User: The target is a HEPN domain-containing protein from Clostridia: MSRKLIERRIEKAESTFMEGLRLFEMGYYNGAVNRFYYAAFHGMRAVLATKELDSSKHSGVISLFNRYFIKPGLISKRASKTVTKLFSERSHADYDDFKVFHRAEVEKLKEDVREFLKEIKDVISEQI

The starting binder is a nanobody, numbered sequentially rather than by an antibody scheme: EVQLVESGGGLVQAGGSLRLFCAASGFTDLFTFMAWLRQAPGKRREWVADIFSLGTTYYADSVKDRFTISRDNAKNTVSLQMNSLKPEDTAIYFCARIDVLTVDLSLPPDEWKAYWGQGTQVTVSS

The two are predicted to dock like this:
Amino acid sequence: MSRKLIERRIEKAESTFMEGLRLFEMGYYNGAVNRFYYAAFHGMRAVLATKELDSSKHSGVISLFNRYFIKPGLISKRASKTVTKLFSERSHADYDDFKVFHRAEVEKLKEDVREFLKEIKDVISEQI
Amino acid sequence: EVQLVESGGGLVQAGGSLRLFCAASGFTDLFTFMAWLRQAPGKRREWVADIFSLGTTYYADSVKDRFTISRDNAKNTVSLQMNSLKPEDTAIYFCARIDVLTVDLSLPPDEWKAYWGQGTQVTVSS
Repeated sequence: MSRKLIERRIEKAESTFMEGLRLFEMGYYNGAVNRFYYAAFHGMRAVLATKELDSSKHSGVISLFNRYFIKPGLISKRASKTVTKLFSERSHADYDDFKVFHRAEVEKLKEDVREFLKEIKDVISEQI
Repeated sequence: EVQLVESGGGLVQAGGSLRLFCAASGFTDLFTFMAWLRQAPGKRREWVADIFSLGTTYYADSVKDRFTISRDNAKNTVSLQMNSLKPEDTAIYFCARIDVLTVDLSLPPDEWKAYWGQGTQVTVSS
């Protein structure tokens, strides 16, 4: 049962990341940032499910991820920086009417999330 | 070794239907992403549809609502149901396995690092 939940969350992370890639290639950078945040968010929830952890709040998911995976060294501190950046950028993409994301910065975020999801999948493979 | 084999192609009248199959072998990972692409005469390959291992699907606008991609994990097969076929759907159809976390969508599909089948011809007559 928990393995199926983990697999569904990984699939959601990957499909959401693919949506972000498509928006990025179309030049819809605010949308791409949104999709990259949610891709990473679903990735965090997937790895938390390996320890039967969850939260109804985004900040709770991030806090649990840091406590149980970053702090013990199971996932890199670079991943923690990616999560912090994504949370800030998602807020700007959703609520800042004047925020303009440029291709170069979104491309960097794209690659950070790609690397993040690779690490998430590696850690999950070791857990199951 | 990874192998993908397409089947089910043929000649069909406009407005008709056809079902393509892709048999996959040699994959051992749990998180697979499979796609159908097509190459019309004189054109480059274009993406048609994709499906994730647990059933999430996406479609190109040109085929949305006419084509349905599905998979049978027990048989390791992916299929493409094609309805309301048009002459412009005439192409060689390829099954592919693509890694979402390594693909570069800025490249044309024929330059993607992917595992490809040999293709199956679909011809739609007027």

Where does it sit?

Advisor: Across the target's helices. CDR1 meets target Ile10 and Met18, CDR2 surrounds target Glu11 and reaches Arg22, and CDR3 covers target Phe17, Met18, Leu21 and Leu117. All structures and outcomes here are computed, with no experimental check.

User: Phenylalanine in place of Leu101: gain, loss or wash?

Advisor: A predicted loss. This CDR3 leucine rests against target Phe17, Leu117 and Lys118. The ring touches more residues but loses the backbone hydrogen bond to target Arg114, perhaps because its bulk displaces the loop.

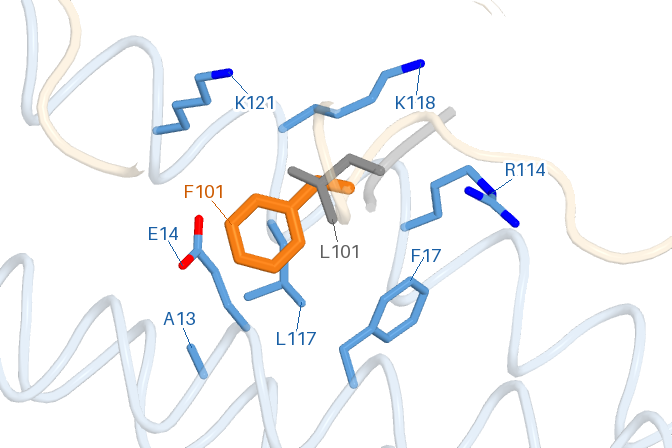
Phenylalanine (orange) in place of Leu101 (gray), with target residues in blue, including Phe17, Arg114 and Leu117. Here and below, any dashes link polar atoms that lie close in one sampled model; the text counts only contacts that most of the models share.

User: Would a mutant with glycine in place of Leu54 beat the starting design?

Advisor: Most likely, yes, and it becomes the reference for further substitutions. The CDR2 leucine's contacts with target Glu7, Arg8 and Glu11 vanish, but the binder shifts, and its Thr32 and Ser53 gain backbone hydrogen bonds to target Ser15. Glycine's flexibility may permit that resettling.

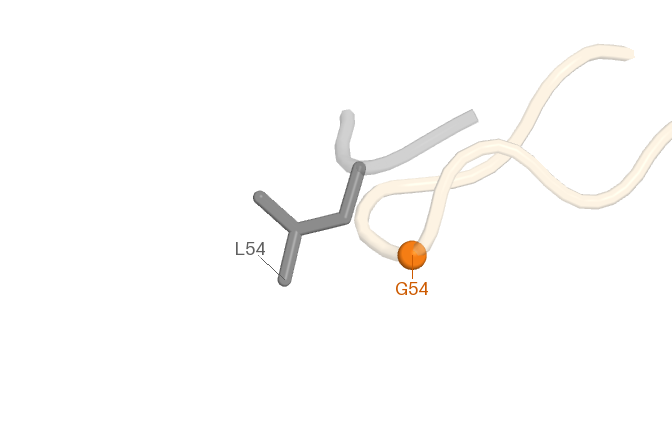
Glycine in place of Leu54, with the old binder laid onto the new pose.

User: Does methionine in place of Leu101 enhance binding?

Advisor: No, predicted binding is essentially unaltered, so leucine stays. Methionine loses target Phe17 but keeps Leu117 and Lys118, suggesting that a flexible hydrophobic chain can stand in.

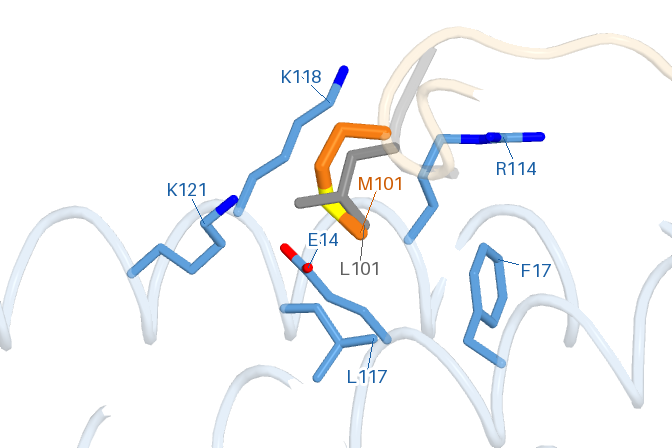
Methionine in place of Leu101, beside target Phe17, Leu117 and Lys118.

User: With lysine in place of Arg97 and isoleucine in place of Val100, does the binder hold on as well?

Advisor: No, far less well in the prediction. In CDR3, isoleucine keeps valine's contacts with target Glu14, Phe17, Met18 and Arg114, while lysine loses arginine's salt bridge to target Glu11. The pose also shifts, and neither substitution can be blamed alone.

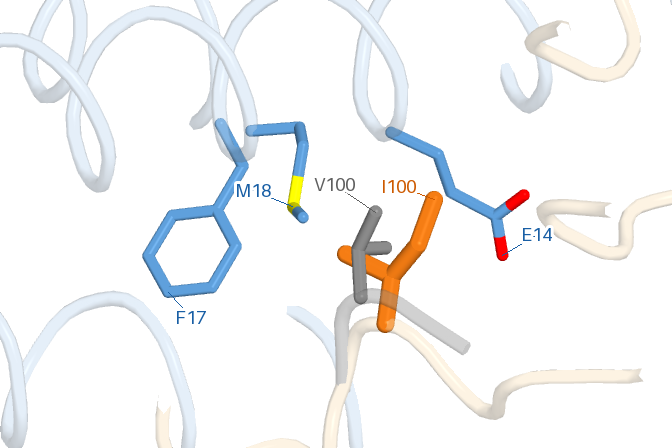
Isoleucine in place of Val100, beside target Glu14, Phe17 and Met18.

User: Does threonine in place of Leu101 make it bind better?

Advisor: No, modelled binding is far worse. Threonine keeps target Leu117 and Lys118 and adds a backbone bond to Arg114, but loses Phe17, and the binder moves off its bonds to target Ser15. It is probably too short and polar for this patch.

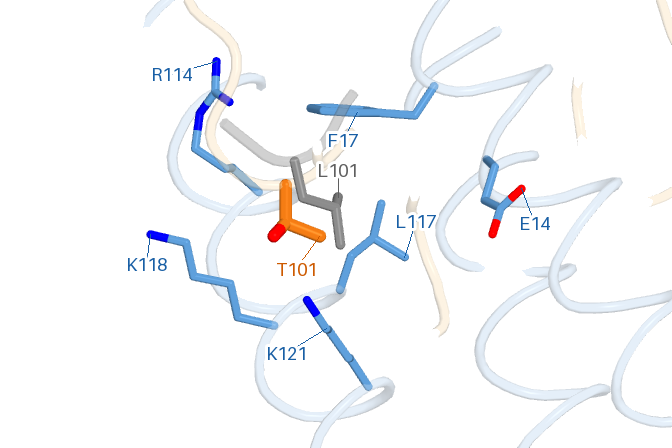
Threonine in place of Leu101, beside target Phe17, Arg114 and Leu117.

User: Lysine in place of Leu105: gain, loss or wash?

Advisor: A large predicted loss. This CDR3 leucine lies against target Met18, Leu21, Arg22 and Glu25. A charge may suit that partly greasy surface poorly, but the mutant's placement is too uncertain to read contacts from.

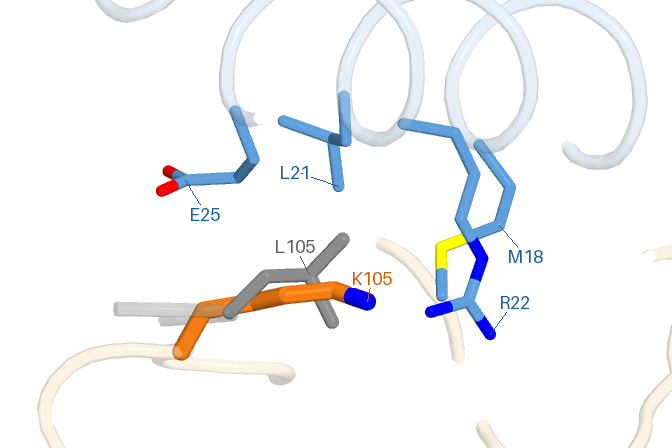
Lysine in place of Leu105, with target Met18, Leu21, Arg22 and Glu25.

User: Would asparagine in place of Leu105 beat the reference?

Advisor: Probably not; it is expected to fall short. Of leucine's partners, only target Glu25 remains, which suggests that hydrophobic coverage of target Met18 and Leu21 matters.

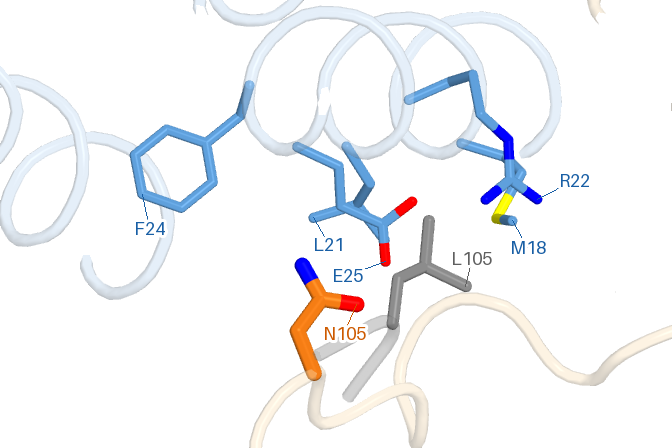
Asparagine in place of Leu105, with target Met18, Leu21 and Glu25.

User: Does phenylalanine in place of Trp112 enhance binding?

Advisor: Yes, predicted binding improves, and the new reference carries Gly54 and Phe112. Neither ring at this CDR3 position steadily touches the target, so the effect seems indirect. The pose shifts, bringing binder Trp47 onto target Met18 and binder Phe52 onto target Glu11 and Glu14.

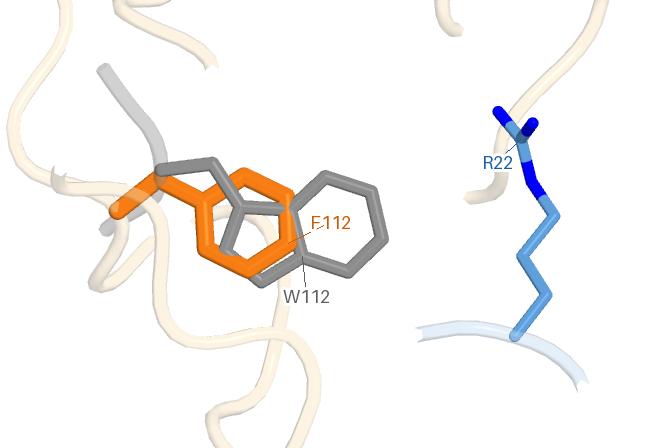
Phenylalanine in place of Trp112, with target Arg22.

User: With leucine in place of Gly54 and glutamate in place of Asp110, does it still hold on?

Advisor: Yes, about as well by prediction, so the reference stands. Leucine keeps glycine's backbone bond to target Glu11 and adds packing against Glu7, Arg8 and Glu11, while binder position 110 makes no lasting contact. The extra packing brings no evident benefit.

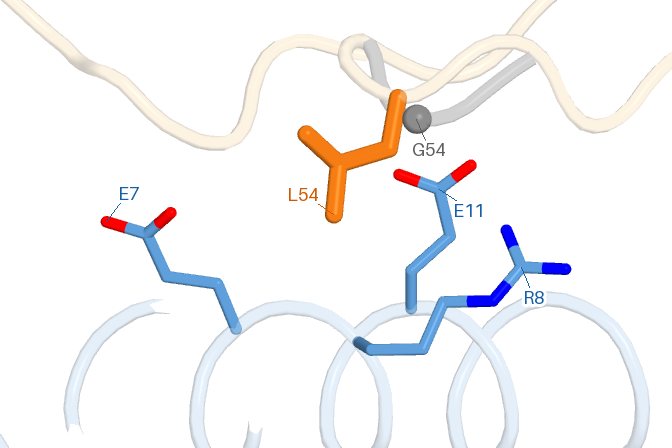
Leucine in place of Gly54, beside target Glu7, Arg8 and Glu11.

User: Does glutamate in place of Tyr58 make it bind better?

Advisor: No, it is predicted to bind worse. The CDR2 tyrosine leans on target Arg22, which glutamate only grazes. A broad ring apparently serves that arginine better than an opposite charge here.

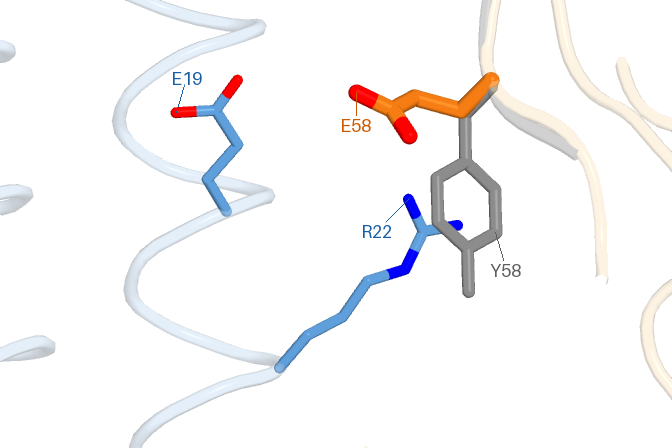
Glutamate in place of Tyr58, with target Glu19 and Arg22.

User: Glutamate in place of Asp110, alone: gain, loss or wash?

Advisor: A predicted wash, so aspartate stays. Neither acid at this CDR3 position has a steady target partner, and the charge is unchanged.

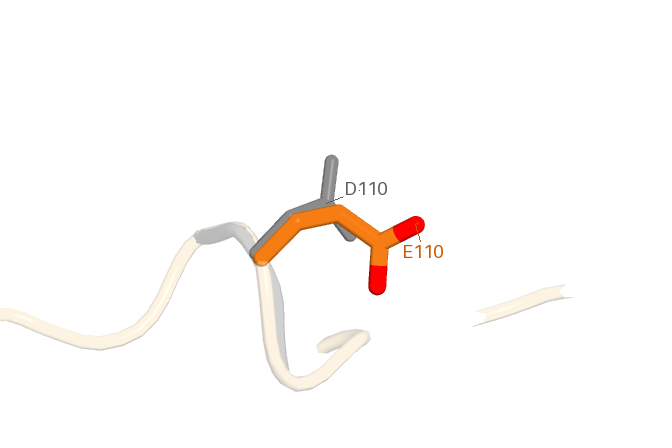
Glutamate in place of Asp110.

User: Would isoleucine in place of Met34, with leucine in place of Gly54, beat the reference?

Advisor: Most likely, yes, and both are carried forward. Leucine again adds packing against target Glu7, Arg8 and Glu11. Position 34 stays off the interface, but nearby in CDR1, Leu30 reaches target Ile124, and Phe31 gains packing and a backbone bond with target Glu14. Since leucine brought no gain earlier, isoleucine may help by reshaping CDR1, though no mutant tests it alone.

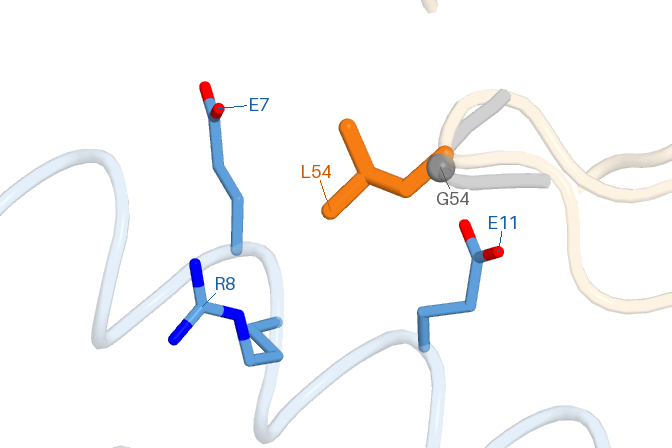
Leucine in place of Gly54, near target Glu7, Arg8 and Glu11.

User: Do isoleucine in place of Leu54 and phenylalanine in place of Tyr58 enhance binding?

Advisor: No, they sharply reduce predicted binding. Isoleucine loses target Glu7, phenylalanine still meets target Arg22, and binder Phe31 lets go of target Glu14 and Leu117. The altered branching, the missing hydroxyl or both could be responsible.

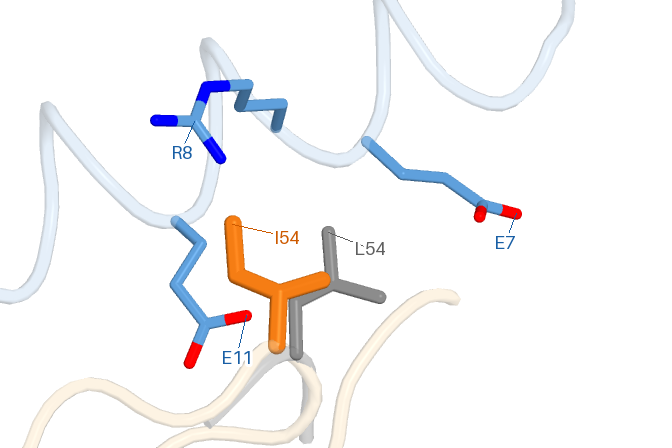
Isoleucine in place of Leu54, with target Glu7, Arg8 and Glu11.

User: With arginine in place of Phe52, does it hold on as before?

Advisor: No, its computed hold is far weaker. The CDR2 ring covers target Glu11, Glu14 and Ser15. Arginine instead lies against target Met18 and near Arg22, where like charges probably repel.

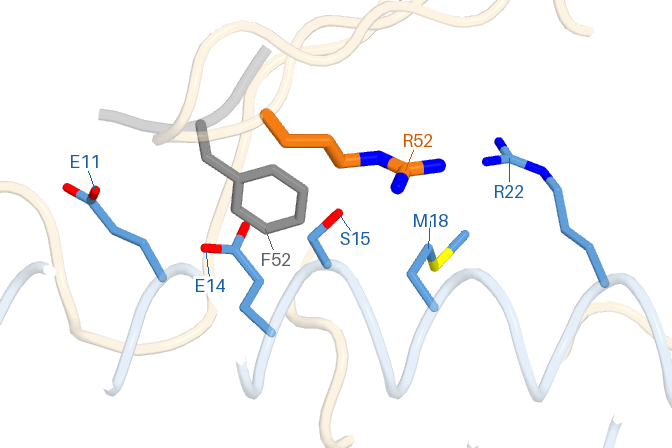
Arginine in place of Phe52, with target Glu11, Glu14, Met18 and Arg22.

User: Does glutamate in place of Leu101 make it bind better?

Advisor: No, predicted binding drops. Glutamate forms a salt bridge with target Lys121 but gives up Leu117, and binder Phe31 loses target Glu14. The charge pair seemingly cannot repay the lost packing.

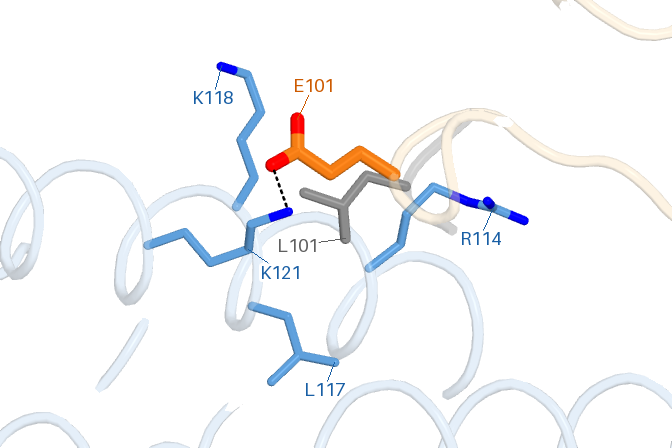
Glutamate in place of Leu101, with target Leu117, Lys118 and Lys121.

User: Arginine in place of Thr32: gain, loss or wash?

Advisor: A predicted loss. Threonine only brushes target Glu14, and arginine finds no steady partner. Binder Leu30 loses target Ile124, and binder Phe31 loses target Ile10 and its bond to Glu14, suggesting that the long chain unsettles CDR1.

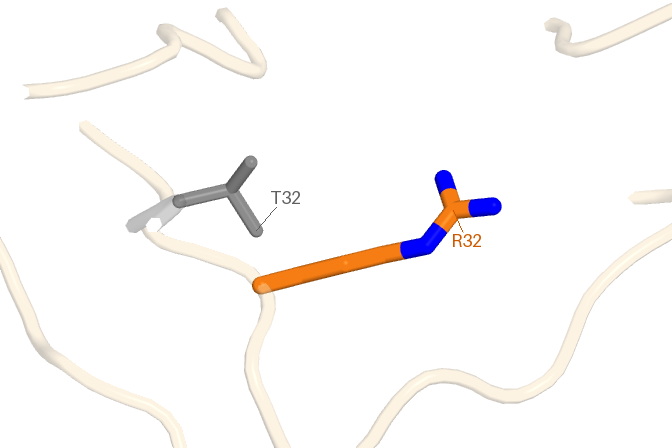
Arginine in place of Thr32.

User: Would phenylalanine in place of Val103 beat the reference?

Advisor: Probably not; it is predicted to fall short. The ring keeps valine's contacts with target Met18 and Arg114 and adds Leu21, but binder Val100 loses target Phe17 and its bond to Arg114. The bulk may distort CDR3.

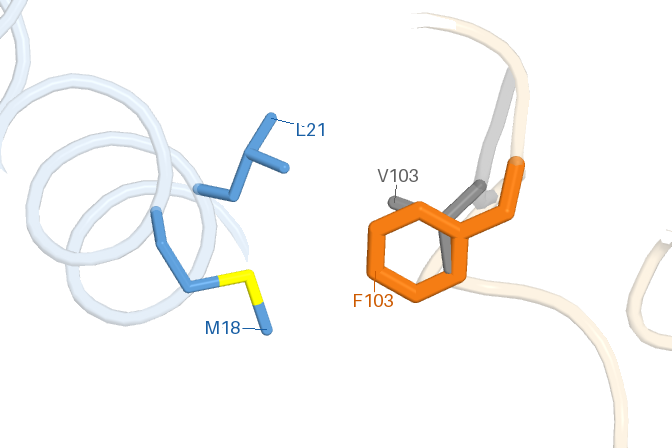
Phenylalanine in place of Val103, beside target Met18 and Leu21.

User: Which design is best overall?

Advisor: The one with isoleucine in place of Met34 and phenylalanine in place of Trp112, with Leu54 restored. It is predicted to bind far better than the start, with a confidently modelled interface: EVQLVESGGGLVQAGGSLRLFCAASGFTDLFTFIAWLRQAPGKRREWVADIFSLGTTYYADSVKDRFTISRDNAKNTVSLQMNSLKPEDTAIYFCARIDVLTVDLSLPPDEFKAYWGQGTQVTVSS

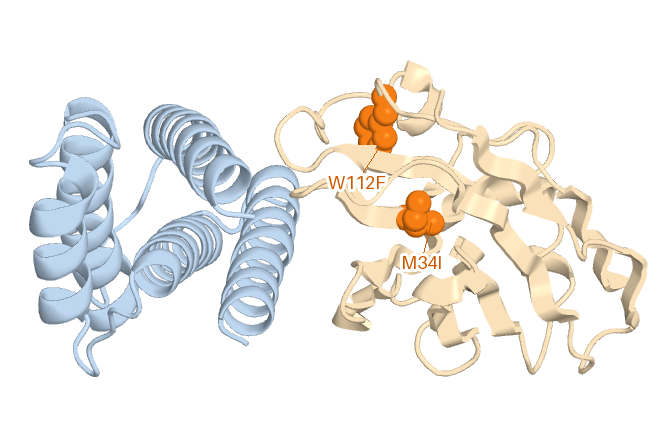
The final complex, with the target pale blue, the binder pale orange and the changed side chains as orange spheres.

User: What does this target want from a binder?

Advisor: The predictions favor moderately sized aliphatic side chains in CDR3: Val100, Leu101, Val103 and Leu105 cover target Phe17, Met18, Leu21 and Leu117, and the first three make backbone bonds to target Arg114. They favor rings at binder Phe31 and Phe52 around target Glu14, CDR2 hydrogen bonds to target Glu11, and binder Tyr58 and the acidic Asp50 against target Arg22. Away from the interface, they favor binder Phe112, and Ile34 alongside Leu54.

They disfavor polar or charged replacements for binder Leu101 and Leu105, rings at 101 and 103, arginine at 32 or 52, and glutamate at 58. An added contact or salt bridge is not expected to help when it costs existing packing or backbone bonds.